# Side-chain preferences of a nanobody designed against a DinI family protein

The target is a DinI family protein from Pasteurellaceae, and the sequence used may represent a single domain of it. The modelled site combines one face of a helix with neighbouring strands and loops.

Target sequence: MMQQSIDLALLKPQSIKEPQFLKAIAIVEEKLKQEYPNAIVRVRQSPSMSGLSVFGFGKNGRKEIEFFLENLFNDSYLFDEY

Starting nanobody (VHH) sequence: EVQLVESGGGLVQAGGFLRLSCELRGSTSGGYVDAWFRQAPGKEREFVAGMDTSGNTIEFVKGRFTISRDNAKSTVYLQMSSLKPEDTAIYFCARGPGFFSLIVGDRVNYWGRGTQVTVSS

Folding the sequences together gives this model.
Amino acid sequence: MMQQSIDLALLKPQSIKEPQFLKAIAIVEEKLKQEYPNAIVRVRQSPSMSGLSVFGFGKNGRKEIEFFLENLFNDSYLFDEY
Amino acid sequence: EVQLVESGGGLVQAGGFLRLSCELRGSTSGGYVDAWFRQAPGKEREFVAGMDTSGNTIEFVKGRFTISRDNAKSTVYLQMSSLKPEDTAIYFCARGPGFFSLIVGDRVNYWGRGTQVTVSS
Repeated sequence: MMQQSIDLALLKPQSIKEPQFLKAIAIVEEKLKQEYPNAIVRVRQSPSMSGLSVFGFGKNGRKEIEFFLENLFNDSYLFDEY
Repeated sequence: EVQLVESGGGLVQAGGFLRLSCELRGSTSGGYVDAWFRQAPGKEREFVAGMDTSGNTIEFVKGRFTISRDNAKSTVYLQMSSLKPEDTAIYFCARGPGFFSLIVGDRVNYWGRGTQVTVSS
């Protein structure tokens, strides 16, 4: 059986400070782990480009994960300052 | 079909102000996000700010750039203040299906052709 995995790479915008960005991507990682507890989940800062890689979820798995992430990102609090 | 036309770019001194405009001609059924992106020379195009149909916003240039919308004019604005040379880029208007799609998924339904902003020191 193939291990389920989700790898989300995010480019930090120039305008967001690194500690705030790291907090935001940690929240995204936590939410993905909660929704997909049997998957290996990595959400990380990328130096060059953003991207989503999904393995082991079958034909419609990527689409369902994208839908989950759309709902998560619609909560604008992810990138708010403290 | 939606056409996006940007305007308001130009040359400005550091510390200055600009307001970019994006007129959206046409209609989209369902939910969408209107957004601004920018591309500096040699860099990838990056999300700057966006607004969904309910008025929720994500703004990456906190405290300096504000997105707003005038539905009567079918126009989205980017109010830019305290401009820095690092803000020099081609600014693009875009419409896509959601914030994740625009920021990470790189799925944009419509792009404008861009307007140049140059900030001199």

Residues are numbered sequentially along each chain, not by an antibody scheme. The target's helix presents Glu66, Leu69, Glu70, Phe73 and Asn74, and its strands contribute Leu8, Leu10 and Gly51. Its loops add Pro13 to Ile16, Ser50, Ser76 and Phe79 to Glu81.

All structures and binding changes described here are computed, and none is measured in the laboratory. Each variant is built on and compared with the current lead, initially the starting nanobody. Replacements always refer to the binder.

## 1. Variant T57F/I58W/G98Y/F99L

In the binder's CDR2, Thr57 grazes the target's Ser76 and Ile58 rests against it. In CDR3, Gly98 brushes the target's Glu70, while Phe99 makes a backbone hydrogen bond to Glu70 and packs against Asn74. Together, the replacements are predicted to hurt binding severely, and no reliable pose emerges. Three larger side chains may crowd the interface, but their effects cannot be separated.

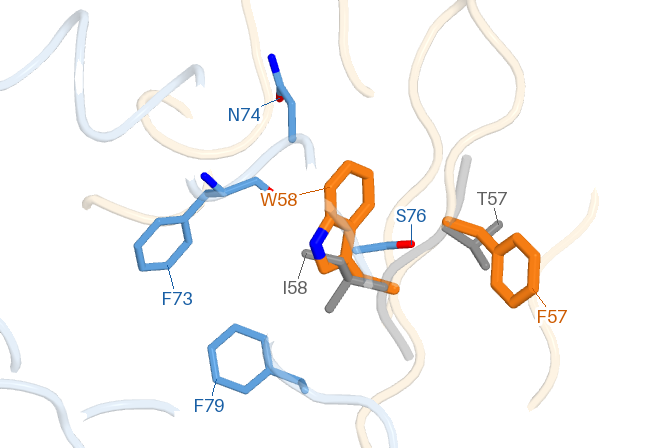
I58W and T57F are overlaid on the earlier pose near target Ser76 and Phe79, with old side chains gray, new ones orange and target residues blue. The close-ups each come from a single predicted structure, whose polar contacts are dashed; some don't hold up in repeat predictions, and the text doesn't count them.

## 2. Variant F99L/F100H/S101A/V104T

Alongside Phe99 in CDR3, Phe100 lies against the target's Leu8, Leu69, Glu70 and Phe73. Binder Ser101 hydrogen-bonds to Glu70, and Val104 touches the target's Leu10, Ser50 and Phe73. For predicted binding, this combination is very harmful, leaving no dependable pose. A more polar ring at 100 and the missing hydroxyl at 101 are both plausible causes.

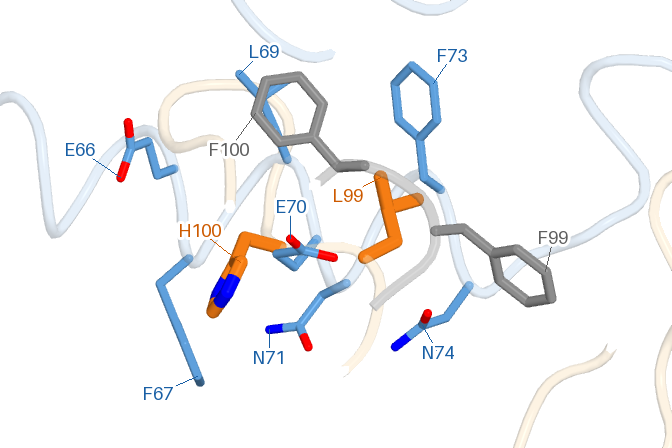
F100H and F99L are overlaid on the earlier pose beside target Leu69, Glu70, Phe73 and Asn74.

## 3. Variant I58S/F100V

Binder Ile58 contacts the target's Ser76, and Phe100 covers the patch around Leu69 and Phe73. Our calculations indicate that shrinking both strongly disfavors complex formation. The binder cannot be placed with confidence, perhaps because too much nonpolar surface is removed.

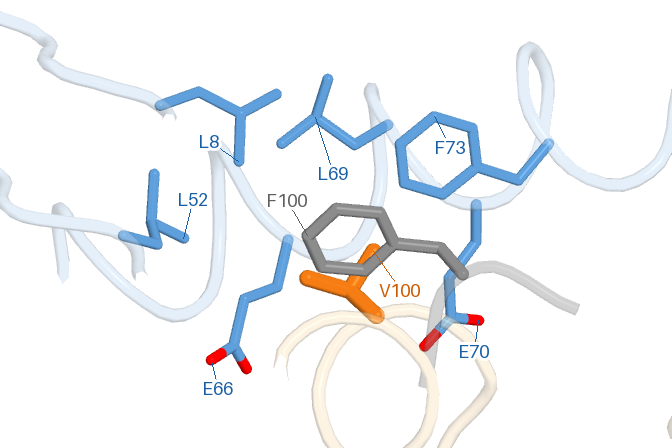
F100V is shown with target Leu8, Leu69, Glu70 and Phe73.

## 4. Variant S29L/D52N/T53W/V104T

Ser29 in CDR1 and Asp52 and Thr53 in CDR2 have no persistent target contacts, whereas Val104 touches the target's Leu10, Ser50 and Phe73. This set is predicted to help binding and becomes the current lead.

Binder Asn52 now hydrogen-bonds to the backbone of the target's Asn74, and Trp53 packs against the same residue. Thr104 keeps only Ser50, and Leu29 makes no steady contact. An amide can donate a hydrogen bond where a carboxylate cannot, so the new CDR2 contacts offer a plausible explanation, although no replacement is isolated.

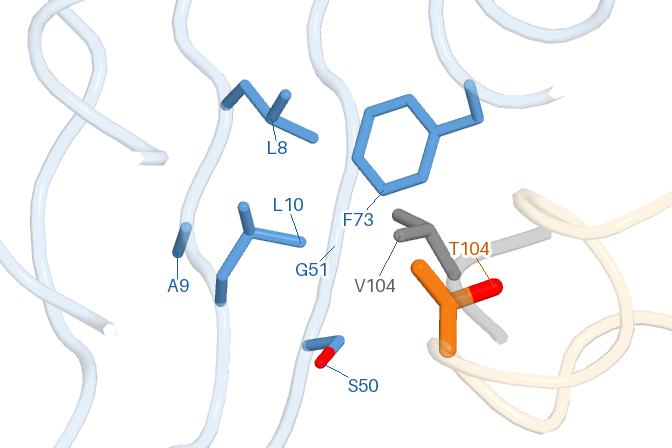
V104T is shown with target Leu10, Ser50 and Phe73.

## 5. Variant F100L

Binder Phe100 sits against the target's Leu8, Leu69, Glu70 and Phe73. For predicted binding, leucine in its place is highly detrimental, and no credible pose is found. Since leucine is also hydrophobic, the patch probably requires the reach or flat shape of a ring.

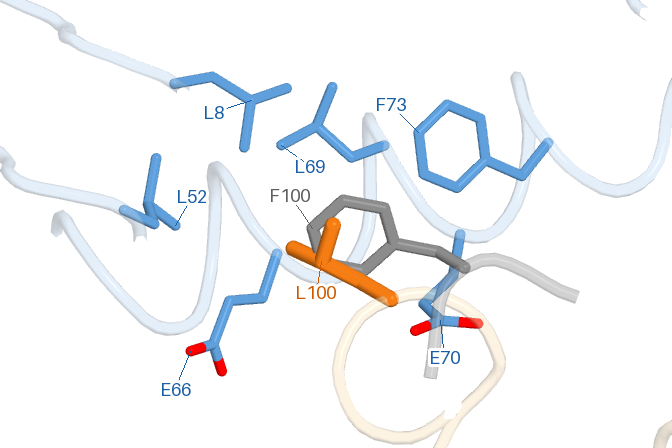
F100L is shown with target Leu8, Leu69, Glu70 and Phe73.

## 6. Variant F99W

In the current lead, Phe99 packs against the target's Phe73 and Asn74, and its backbone bonds to Glu70. Our calculations indicate that tryptophan strongly disfavors complex formation, with no reliable pose. The larger indole may fit poorly against the helix in this arrangement.

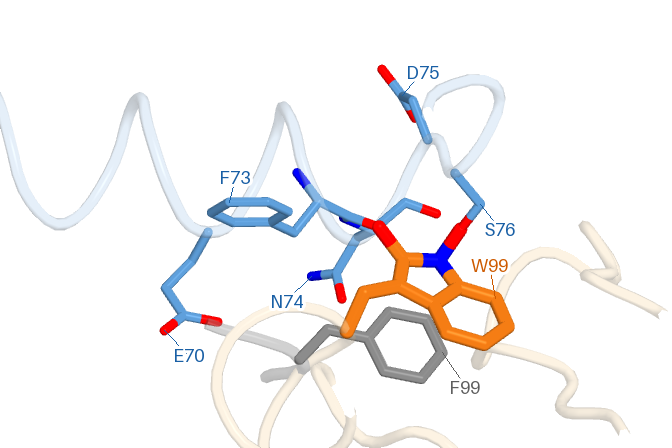
F99W is shown with target Glu70, Phe73 and Asn74.

## 7. Variant T57A/F100Y

Binder Thr57 only skims the target's Ser76, while Phe100 occupies the patch around Leu69 and Phe73. This pair is expected to help binding and is carried forward in the current lead.

Ala57 has no lasting contact, and Tyr100 reproduces the packing of phenylalanine and its backbone bond to the target's Glu70. The patch evidently accommodates a hydroxylated ring, but the contacts do not explain the gain or assign it to either replacement.

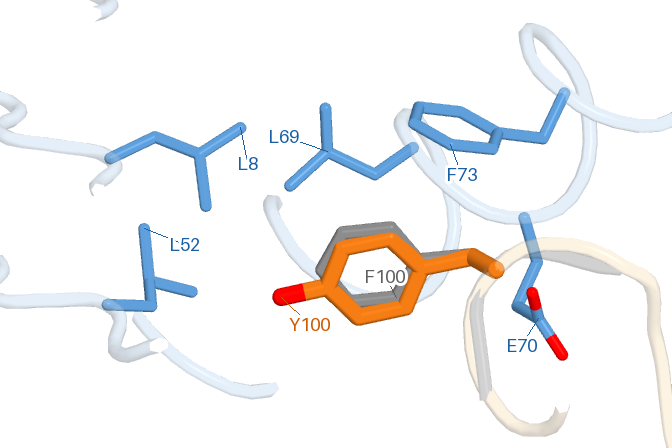
F100Y is shown with target Leu8, Leu52, Leu69 and Phe73.

## 8. Variant N52D/I58L/G98Y/Y100D

Binder Asn52 hydrogen-bonds to the target's Asn74, Ile58 now leans on Phe79, the Gly98 backbone bonds to Glu70, and Tyr100 covers the nonpolar patch. For predicted binding, these replacements are very harmful, and the pose becomes uncertain. Exchanging a ring for a carboxylate near the target's Glu70 is a likely contributor, though the other changes may share responsibility.

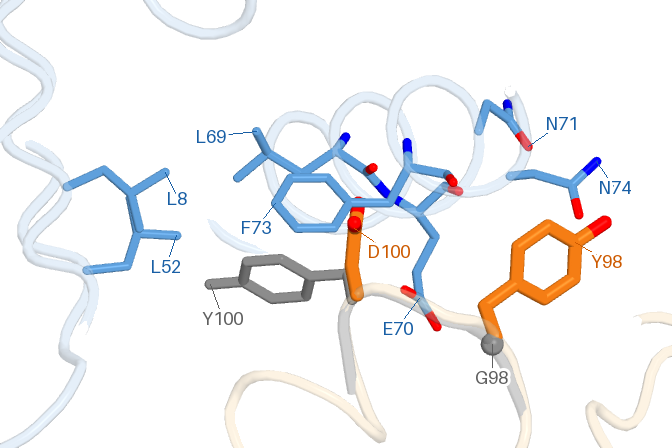
Y100D and G98Y are overlaid on the earlier pose near target Leu69, Glu70 and Phe73.

## 9. Variant Y100I

Binder Tyr100 reaches from the target's helix across to Leu8 on a strand. Our calculations indicate that isoleucine strongly disfavors complex formation.

Ile100 contacts the target's Glu66, Leu69, Glu70 and Phe73, but loses Leu8 and the backbone bond to Glu70. The pose shifts: binder Ile58 moves onto Phe73 and Asn74, Trp53 leaves Asn74, and framework Glu46 and Phe47 lose their hydrogen bonds to the target's Ser15. As with leucine, an aliphatic chain seems unable to substitute for the ring.

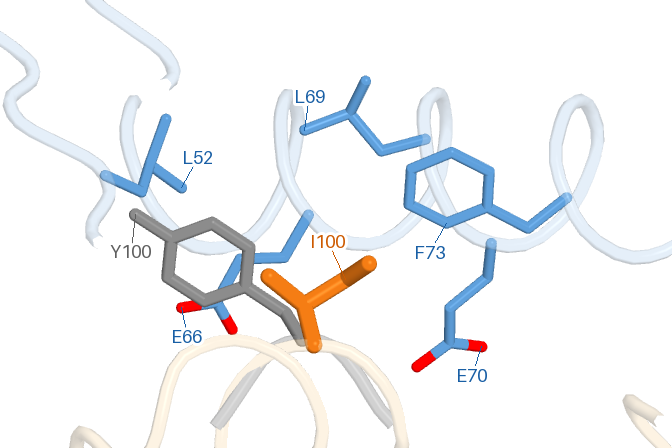
Y100I is shown with target Glu66, Leu69, Glu70 and Phe73, the old binder overlaid on the new pose.

## 10. Variant N52D/T104V

These replacements restore two starting residues where Asn52 bonds to the target's Asn74 and Thr104 touches Ser50. The reversion is predicted to hurt binding greatly.

Val104 regains the target's Leu10 and Phe73, and binder Arg107 forms a salt bridge with Glu66. However, Asp52 makes no stable contact, Trp53 leaves Asn74, and the framework bonds to Ser15 disappear. At least one of Asn52 and Thr104 therefore appears to support the wider interface.

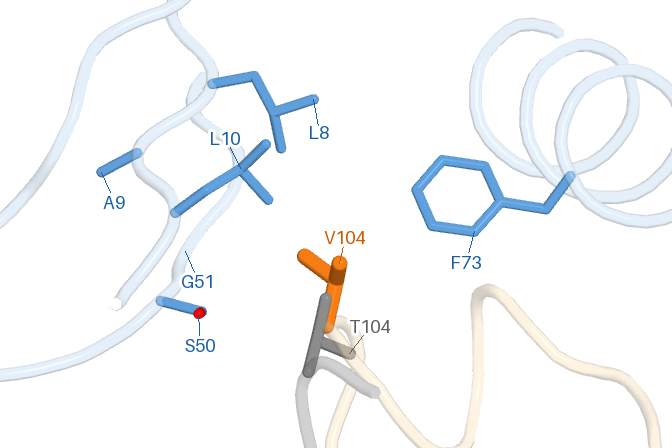
T104V is shown with target Leu10, Ser50 and Phe73.

## 11. Variant I58T/F99L

Binder Ile58 packs against the target's Phe79, and Phe99 against Phe73 and Asn74. For predicted binding, the pair is harmful, though less so than the preceding losses.

Thr58 only grazes Ser76 and Phe79. Leu99 retains Phe73 and makes a backbone bond to Glu70, but it loses Asn74, and binder Gly98 loses its own bond to Glu70. Reduced packing at either position could account for the decline.

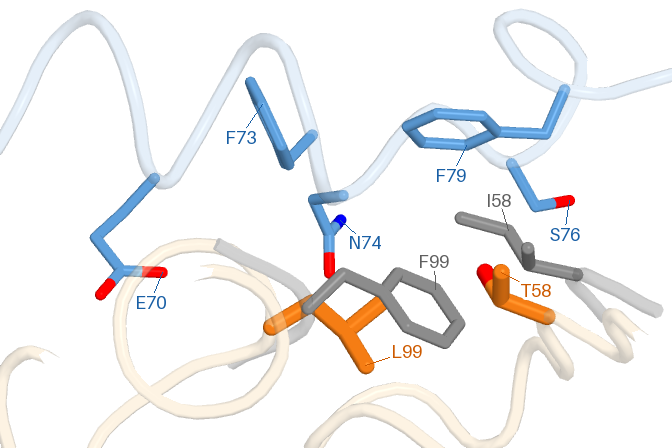
F99L and I58T are shown with target Phe73, Asn74, Ser76 and Phe79.

## 12. Variant G31S/N52D/Y100F/T104V

Gly31 in CDR1 has no steady target contact, while Asn52, Tyr100 and Thr104 engage the target's Asn74, nonpolar patch and Ser50, respectively. Our calculations indicate that this set strongly disfavors complex formation.

Phe100 preserves the contacts of tyrosine, and Val104 touches Leu10, Ser50 and Phe73, but neither Ser31 nor Asp52 engages the target. The Trp53 packing and framework bonds to Ser15 vanish as in variant 10, suggesting that the shared N52D/T104V pair is responsible.

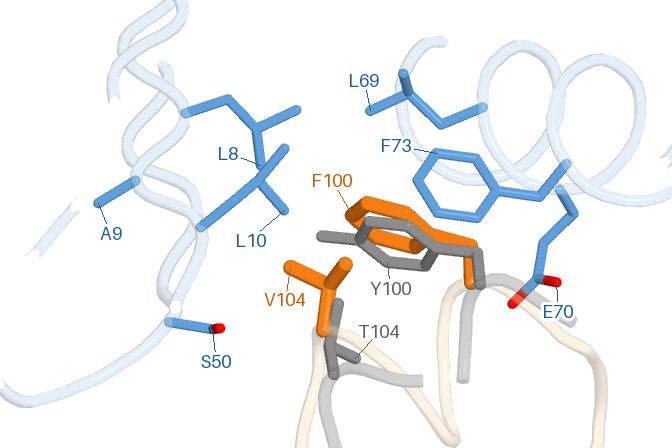
Y100F and T104V are shown with target Leu8, Leu10, Ser50 and Phe73.

## 13. Variant G98E/S101R

Binder Gly98 and Ser101 both hydrogen-bond to the target's Glu70, the serine through its backbone and side chain. Replacing them is predicted to hurt binding badly, and no trustworthy pose results. Arginine might seem to complement an acidic helix, but it may be too long here, while Glu98 could repel Glu70 or constrain the loop.

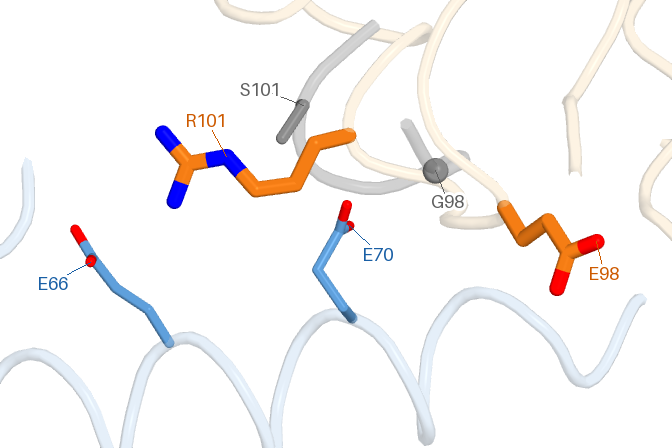
S101R and G98E are overlaid on the earlier pose beside target Glu66 and Glu70.

## 14. Variant Y100E

The ring of binder Tyr100 lies against the target's Leu8, Leu69, Glu70 and Phe73. For predicted binding, glutamate is very harmful and yields no convincing pose. It probably both forfeits the ring's packing and brings negative charge to a nonpolar patch bordered by acidic residues.

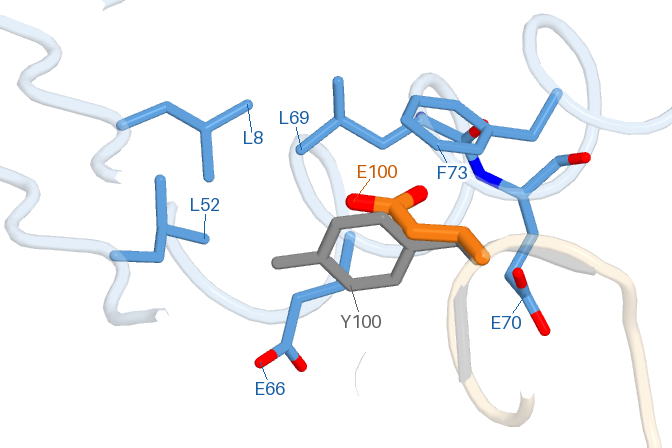
Y100E is overlaid on the earlier pose with target Leu8, Glu66, Leu69, Glu70 and Phe73.

## 15. Variant N56V/P97A/F99W/T104I

Binder Asn56 lightly touches the target's Asn74 and Ser76, and Pro97 brushes Glu70. Phe99 packs against Phe73 and Asn74, and Thr104 against Ser50. Our calculations indicate that these replacements strongly disfavor complex formation.

Val56 and Ala97 make only marginal contacts. Trp99 keeps Phe73 and forms backbone bonds to Glu70 and Asn74, while Ile104 meets Leu10, Gly51 and Phe73. The pose shifts, with binder Glu59 pairing with the backbone of the target's Gln14 and Ser15 as Glu46 loses Pro13 and Gln14. Given variant 6, F99W is a likely contributor.

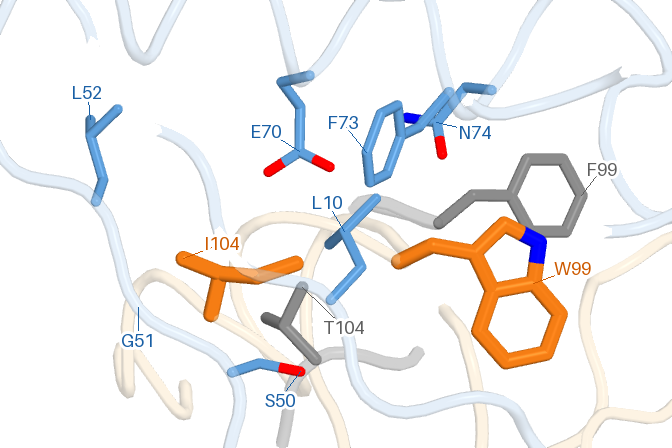
F99W and T104I are shown with target Leu10, Gly51, Phe73 and Asn74.

## 16. Variant D106F

Asp106 in CDR3 lies close to the like-charged Glu66 of the target. Phenylalanine here is predicted to help binding, and the variant becomes the current lead.

Phe106 packs against the target's Ser50 and Gly51, while Thr104 gives up Ser50. The gain belongs to this single replacement, and may reflect relief of charge repulsion, a ring lying over the exposed backbone at glycine, or both.

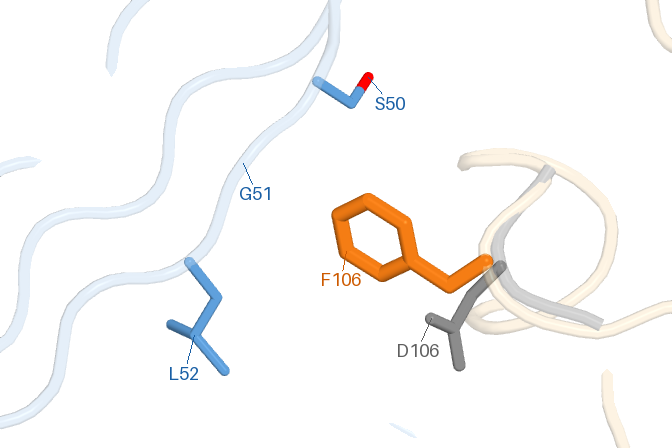
D106F is shown with target Ser50, Gly51 and Leu52.

## 17. Variant I58V/I103V

Binder Ile58 packs against the target's Ser76 and Phe79, and Ile103 in CDR3 against Phe73 and Phe79. For predicted binding, shortening both is very harmful. Val58 retains only Phe79 and Val103 only Phe73, so the extra reach of isoleucine appears to matter at one or both positions.

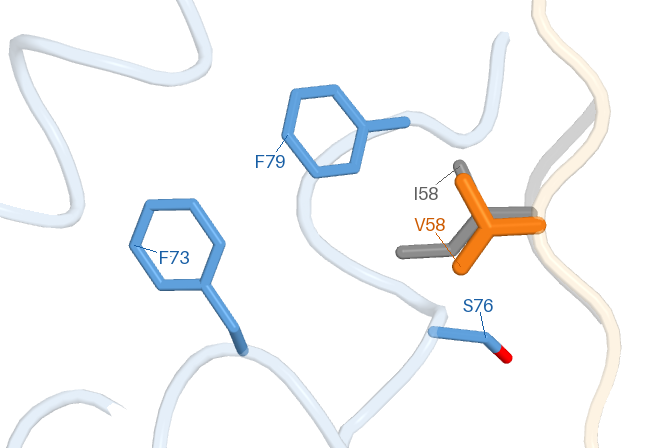
I58V is shown with target Phe73, Ser76 and Phe79.

## What the target asks of a binder

The best design is variant 16, which carries S29L/D52N/T53W/T57A/F100Y/V104T/D106F. It has a confidently modelled interface and is predicted to bind far better than the starting nanobody.

Final sequence: EVQLVESGGGLVQAGGFLRLSCELRGSTLGGYVDAWFRQAPGKEREFVAGMNWSGNAIEFVKGRFTISRDNAKSTVYLQMSSLKPEDTAIYFCARGPGFYSLITGFRVNYWGRGTQVTVSS

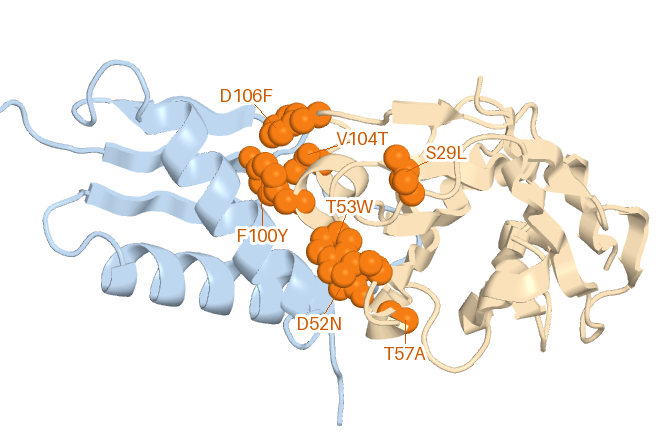
The final complex is shown with the target in pale blue, the binder in pale orange and side chains that differ from the start as orange spheres.

The predictions favor a tyrosine or phenylalanine ring at binder position 100, over the target's Leu8, Leu69 and Phe73. Around it they favor Phe99 against Phe73 and Asn74, the small hydrogen-bond donor Ser101 beside Glu70, and phenylalanine in place of the acid at 106, over Ser50 and Gly51. Isoleucines at 58 and 103 flank the target's Phe79, and Asn52 and Trp53 engage Asn74. The evidence for positions 52, 53, 58, 101 and 103 comes only from combined replacements. Framework Glu46, Phe47, Phe60 and Val61 hold the target's loop from Pro13 to Ile16, although none is varied here.

The predictions most clearly disfavor aliphatic or acidic residues at 100, tryptophan at 99, and reverting Asn52 and Thr104 together. Less directly, they argue against shortening the isoleucines or placing long side chains at 98 and 101. Overall, they favor closely fitted rings and nonpolar side chains around the target's Phe73 and Phe79, with compact hydrogen-bond donors facing Glu70 and Asn74.